# Mutations at an antibody interface with a bacterial DUF6883 protein

## The starting design

The target is a bacterial DUF6883 domain-containing protein, and the binder is an antibody Fv.

Target sequence: MKLPHADRLEIPKAKVVEYLLSSTHRAGRGKAGFFSAFGFQVSSWEALADALRQQARDNAVTLSEDTPFGTRYVIEGPLAASNGRQLQVRTVWFIDEGGQVPRFVTAYPLKRRMP

Starting VH and VL sequences: VH: EVQLVQSGAEVKKPGASVKVSCKASGYNFTLNAYYWVRQAPGQGLEWIGEIVADSDFTNFNEKFKSRATLTVDTSTSTAYLELSSLRSEDTAVYYCAREGFLYYWGQGTLVTVSS VL: DIQMTQSPSSLSASVGDRVTITCKASQNVDKELAWFQQKPGKAPKGLIYSASKLASGVPSRFSGSGSGTDFTLTISSLQPEDFATYYCQQTLSLPFTFGQGTKVEIK

Numbering runs sequentially along each chain. Binder residues are marked VH or VL, and their contact partners belong to the target. All structures and changes in binding described here are computed predictions, not measurements.

VH lies against the target's strands, around Arg72, Arg90 and Tyr108, and CDR-H3 reaches Phe69 and Phe94. In VL, CDR-L2 meets the loop containing Pro68, while CDR-L1 and CDR-L3 face the helical residues from Ala14 to Tyr19.

## Aromatic contacts and the Pro68 loop

The first candidate, VL Phe96 to His, scores below the starting design. Phe96 rests against the target's Tyr19, and the smaller, more polar histidine may suit that aromatic neighbor less well. The mutant cannot be placed reliably on the target, so its contacts are unknown. Phe96 stays.

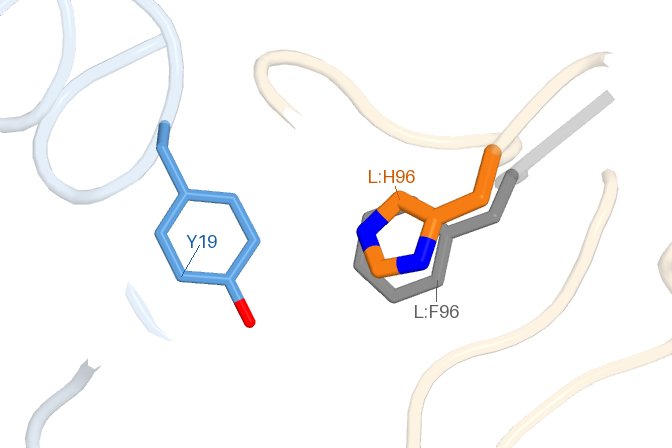
VL Phe96 to His beside the target's Tyr19, with the old side chain gray, the new one orange and target residues blue. These views use one predicted model apiece and draw its polar contacts as dashes; the text counts only contacts that most of the models share.

Combining VH Asn28 to Thr with VL Ser56 to Lys gives a candidate that scores above the starting design. Thr28 grazes the target's Leu63, where Asn28 had no lasting contact. Lys56 still lies against Pro68 and adds a hydrogen bond between their backbones. Neither mutation can be credited alone, and both are carried forward.

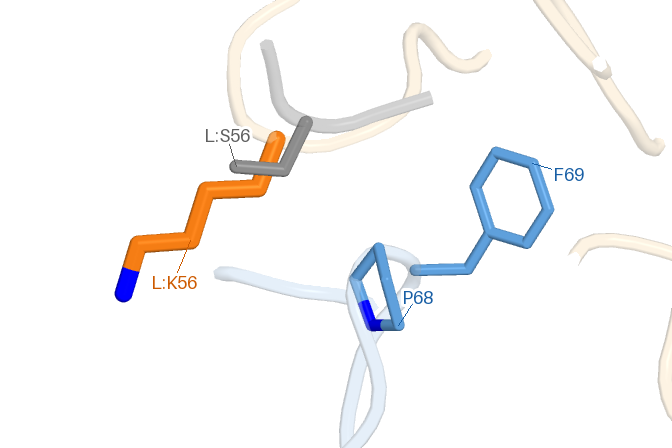
VL Ser56 to Lys near the target's Pro68 and Phe69.

VH Phe101 to Asn, paired with VL Lys56 to Thr, scores far below the best design so far. Phe101 nestles against the target's Phe69 and Phe94, a hydrophobic patch that asparagine would probably cover poorly, while Lys56 touches Pro68. No dependable binding position emerges, and either mutation could be responsible. Both are dropped.

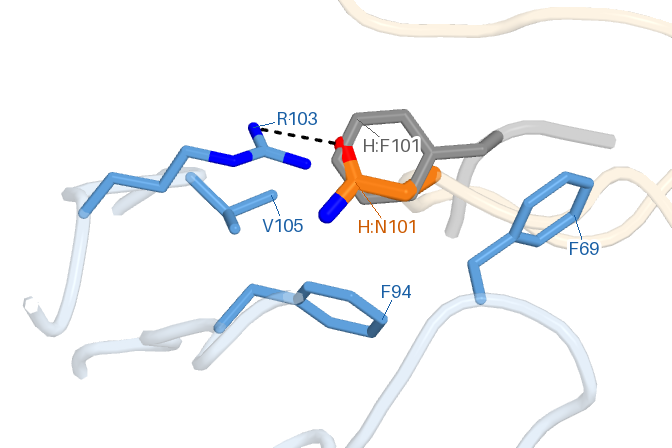
VH Phe101 to Asn among the target's Phe69, Phe94, Arg103 and Val105.

## CDR-L2 and CDR-H3

With VL Ser50 to Tyr, the candidate scores above the best design so far. A hydrogen bond to the target's Arg103 gives way to packing against it, and a broad aromatic ring plausibly suits the flat, charged end of arginine. Tyr50 is kept, although VH Asp56 loses a salt bridge to Lys111.

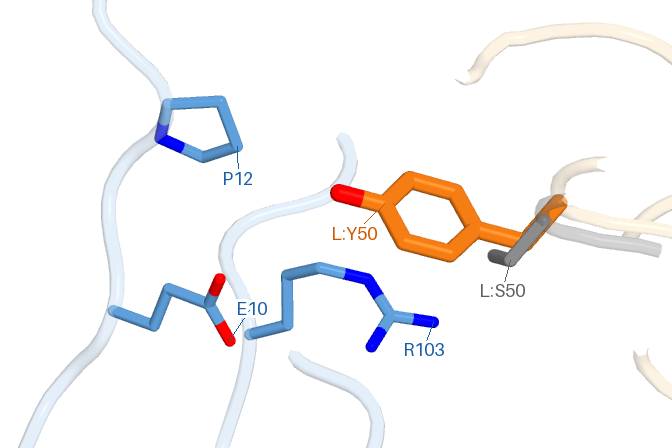
VL Ser50 to Tyr near the target's Glu10, Pro12 and Arg103.

The next candidate joins VH Glu99 to Met with VL Tyr50 to Ser and scores far below the best design so far. Glu99 forms a salt bridge with the target's Arg72 and both hydrogen-bonds to and leans on Tyr108, whereas neutral methionine only brushes Tyr108. Ser50 scarcely reaches Arg103. Both losses probably contribute, and neither mutation is retained.

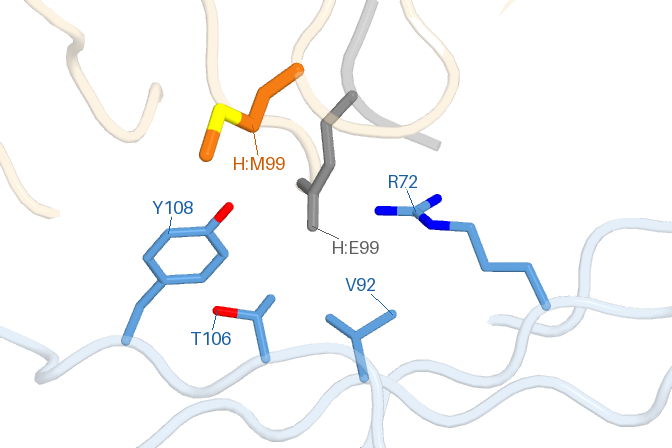
VH Glu99 to Met among the target's Arg72, Val92, Thr106 and Tyr108.

VL Lys56 to Thr, now alone, also scores far below the best design so far. Threonine preserves the packing and backbone bond with the target's Pro68 and adds another hydrogen bond there. It lacks a salt bridge to Glu97, but lysine makes that bridge in only some models, so the contacts do not readily explain the drop. Lys56 remains.

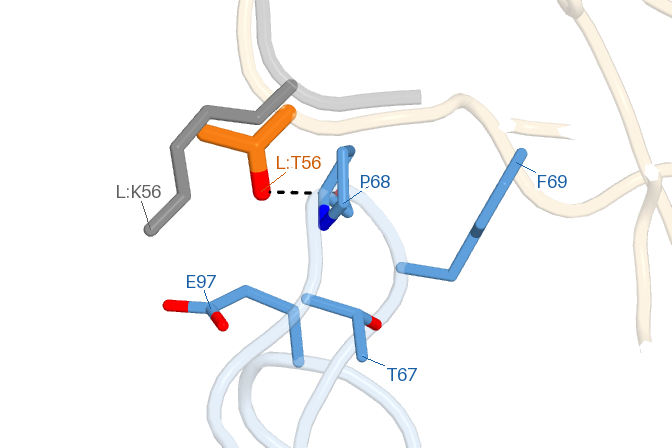
VL Lys56 to Thr near the target's Thr67, Pro68, Phe69 and Glu97.

## CDR-H2

VH Glu50 to Pro scores above the best design so far and is carried forward. Glu50, initially paired with the target's Lys31, by now only skims Tyr19 and Tyr108, and proline makes no persistent contact. Further along the loop, VH Ala53 gains a backbone hydrogen bond to Arg90, VH Asp54 bonds backbone to backbone with Lys111, and VH Asp56 settles against Ala27. The benefit may be indirect, from reshaping the loop or removing a poorly paired charge.

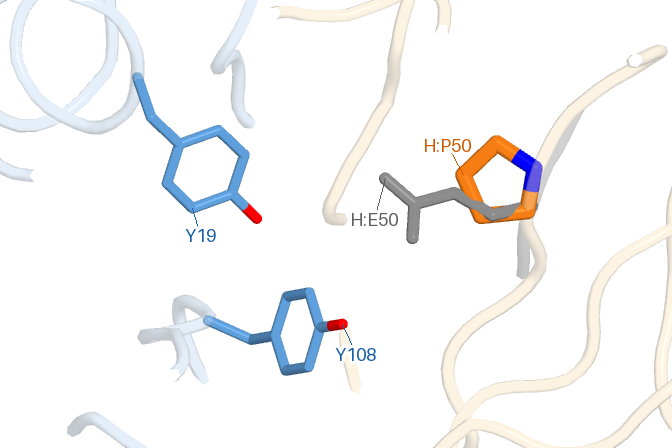
VH Glu50 to Pro near the target's Tyr19 and Tyr108.

A candidate carrying VH Ser55 to Arg scores far below the best design so far. Arginine keeps serine's hydrogen bond to the backbone of the target's Pro109 and adds packing on Leu110 and Lys111. However, the three loop contacts that arrived with Pro50 disappear, and VH Asp54 moves near the like-charged Glu76 while pairing with Arg90. The long side chain seems to displace the loop, and Ser55 stays.

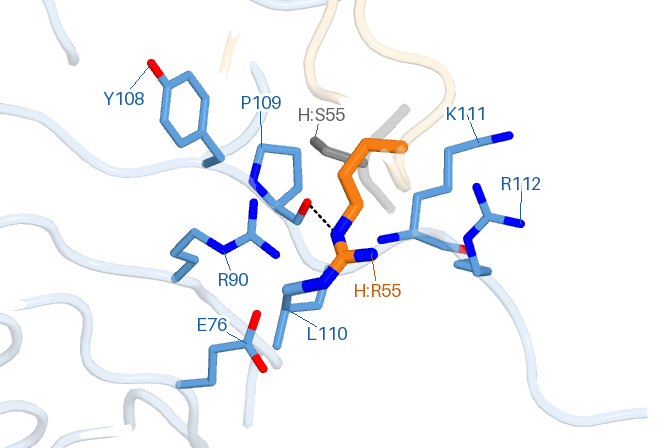
VH Ser55 to Arg near the target's Arg90, Pro109, Leu110 and Lys111.

## VL opposite Lys15 and Arg103

Mutating VL Glu32 to Tyr produces a candidate that scores far below the best design so far. The salt bridge to the target's Lys15 is exchanged for packing on Pro12 and Lys15, and CDR-H2 loses backbone bonds to Arg26 and Gly28. Charge pairing appears more valuable here than added surface, and Glu32 is retained.

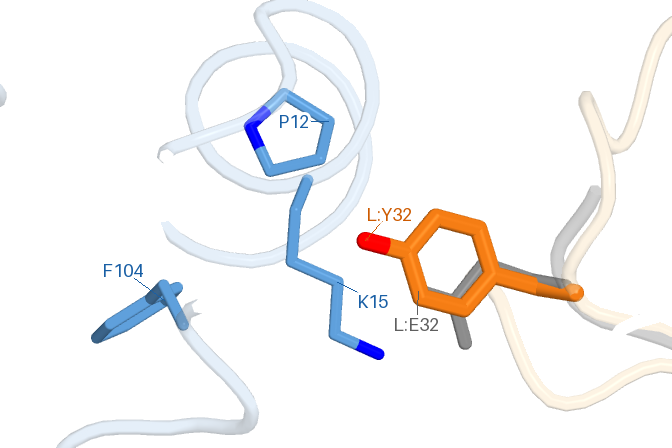
VL Glu32 to Tyr near the target's Pro12, Lys15 and Phe104.

VL Tyr50 to Lys likewise scores far below the best design so far. Lysine still lies along the target's Arg103 but brings a positive charge next to it, which probably causes repulsion. CDR-H2 also loses contacts with His25, Ala27 and Gly28. Tyr50 stays.

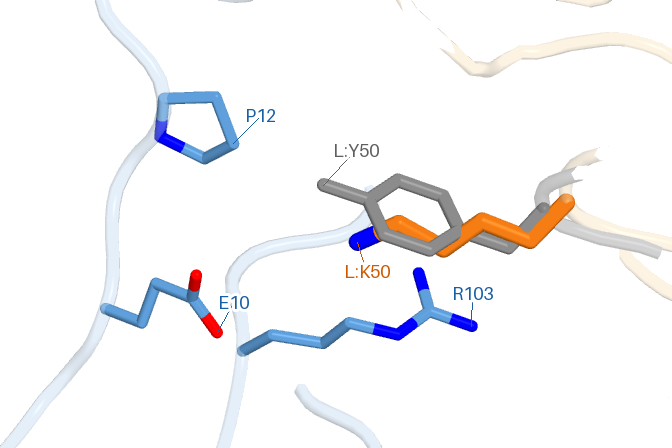
VL Tyr50 to Lys near the target's Glu10, Pro12 and Arg103.

## Around the rim and the target's strands

VH Asn59 to Ser scores about level with the best design so far. Both small polar residues make only glancing contact with the target's Thr24, suggesting that little depends on the choice. Asn59 remains.

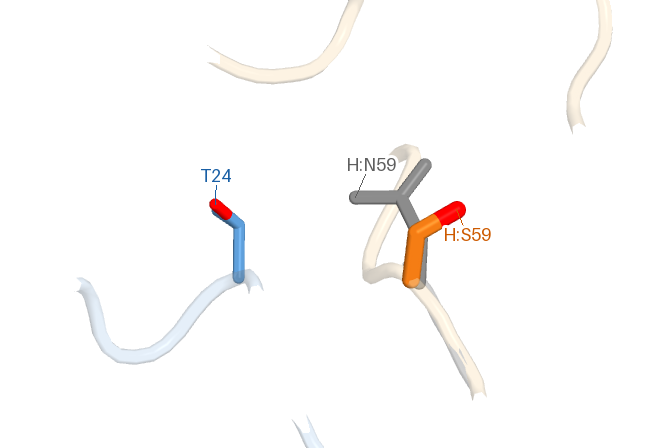
VH Asn59 to Ser beside the target's Thr24.

Reverting VL Lys56 to Ser also scores on a par with the best design so far, and lysine is kept. Serine maintains the packing and backbone bond with the target's Pro68, so positive charge appears unnecessary here. The earlier threonine result might instead reflect that residue's branching close to the backbone.

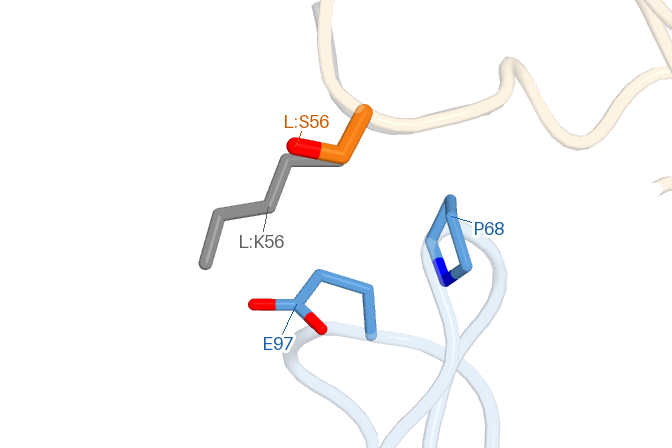
VL Lys56 to Ser near the target's Pro68 and Glu97.

With VH Thr28 to Ser, the candidate scores about the same as the best design so far. The faint contact with the target's Leu63 vanishes, so it probably contributes little. Thr28 stays.

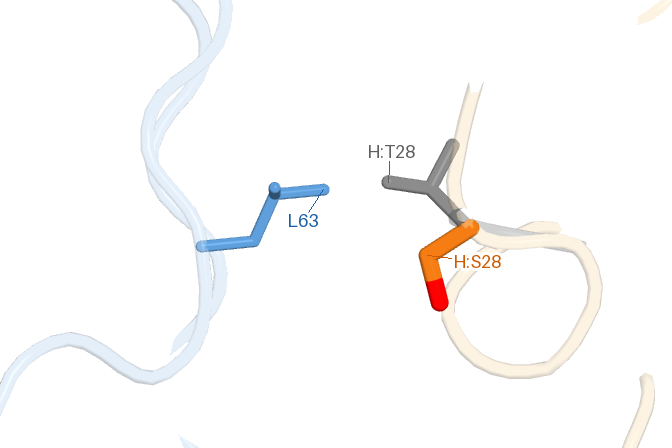
VH Thr28 to Ser beside the target's Leu63.

VH Ser55 to Gln scores far below the best design so far and is discarded. Glutamine trades the hydrogen bond to the target's Pro109 for one to the Lys111 backbone and rests on Leu110. The same three loop contacts are lost as with arginine. Because glutamine is neutral, size is the likelier shared cause.

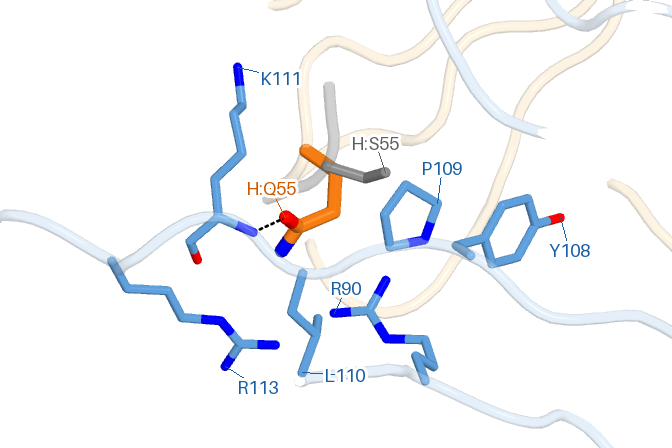
VH Ser55 to Gln near the target's Arg90, Pro109, Leu110 and Lys111.

For VH Leu31 to Met, the candidate scores roughly even with the best design so far. Methionine preserves packing on the target's Thr62 and Leu63 and the backbone bond to Arg72, and it also reaches Glu76. Either hydrophobic side chain seems adequate, and Leu31 remains.

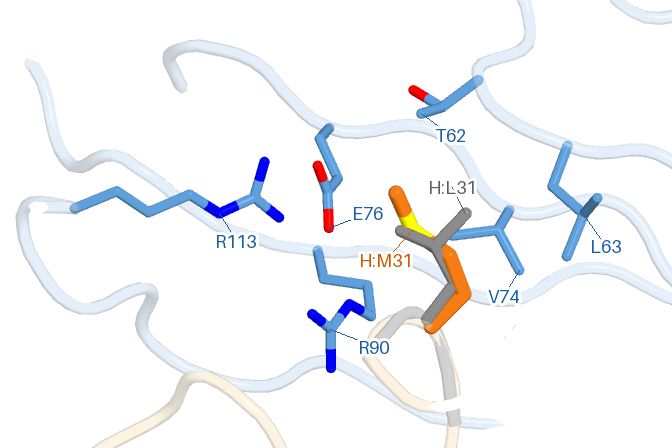
VH Leu31 to Met near the target's Thr62, Leu63, Val74 and Glu76.

Together, VH Ser55 to Ala and VH Glu99 to Tyr score far below the best design so far. Alanine cannot hydrogen-bond to the target's Pro109 as serine does, and CDR-H2 rearranges its backbone contacts. Tyr99 lies against Thr67 and Arg72 but gives up the salt bridge and the hydrogen bond to Tyr108. The two effects cannot be separated, and neither mutation is kept.

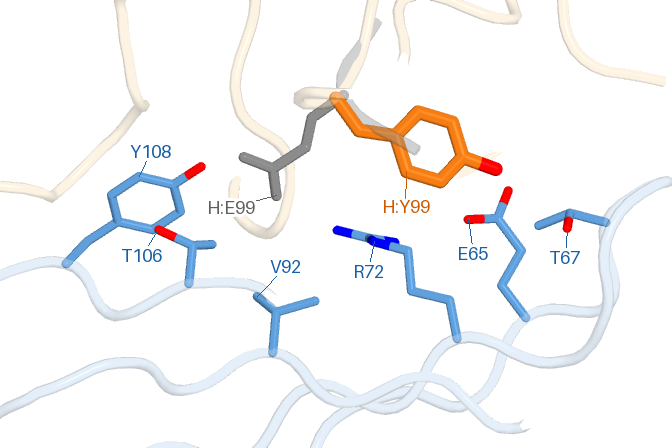
VH Glu99 to Tyr near the target's Thr67, Arg72 and Tyr108.

## What the target favors

The best design overall carries VH Asn28 to Thr, VH Glu50 to Pro, VL Ser50 to Tyr and VL Ser56 to Lys. It scores far above the starting design, and its interface is modelled with confidence.

Final sequences: VH: EVQLVQSGAEVKKPGASVKVSCKASGYTFTLNAYYWVRQAPGQGLEWIGPIVADSDFTNFNEKFKSRATLTVDTSTSTAYLELSSLRSEDTAVYYCAREGFLYYWGQGTLVTVSS VL: DIQMTQSPSSLSASVGDRVTITCKASQNVDKELAWFQQKPGKAPKGLIYYASKLAKGVPSRFSGSGSGTDFTLTISSLQPEDFATYYCQQTLSLPFTFGQGTKVEIK

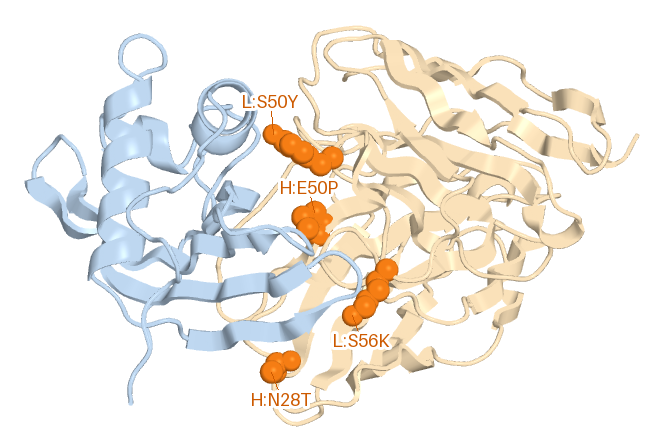
The final complex, with the target pale blue, the binder pale orange and side chains that differ from the start as orange spheres.

The predictions favor aromatic residues at VL 50 against the target's Arg103 and at VL 96 against Tyr19, and an acid at VL 32 facing Lys15. They also point to VH Phe101 against Phe69 and Phe94, and VH Glu99 against Arg72 and Tyr108, though these were changed only in paired mutations. CDR-H2 does best with Pro50 and a small serine at 55, which seem to let its backbone engage the target. VH 28, 31 and 59 tolerate the conservative swaps tried, and VL 56 accepts lysine or serine.

For predicted binding, the features to avoid are long side chains at VH 55, positive charge beside Arg103, threonine at VL 56, histidine at VL 96, and trading the Lys15 salt bridge for bulk.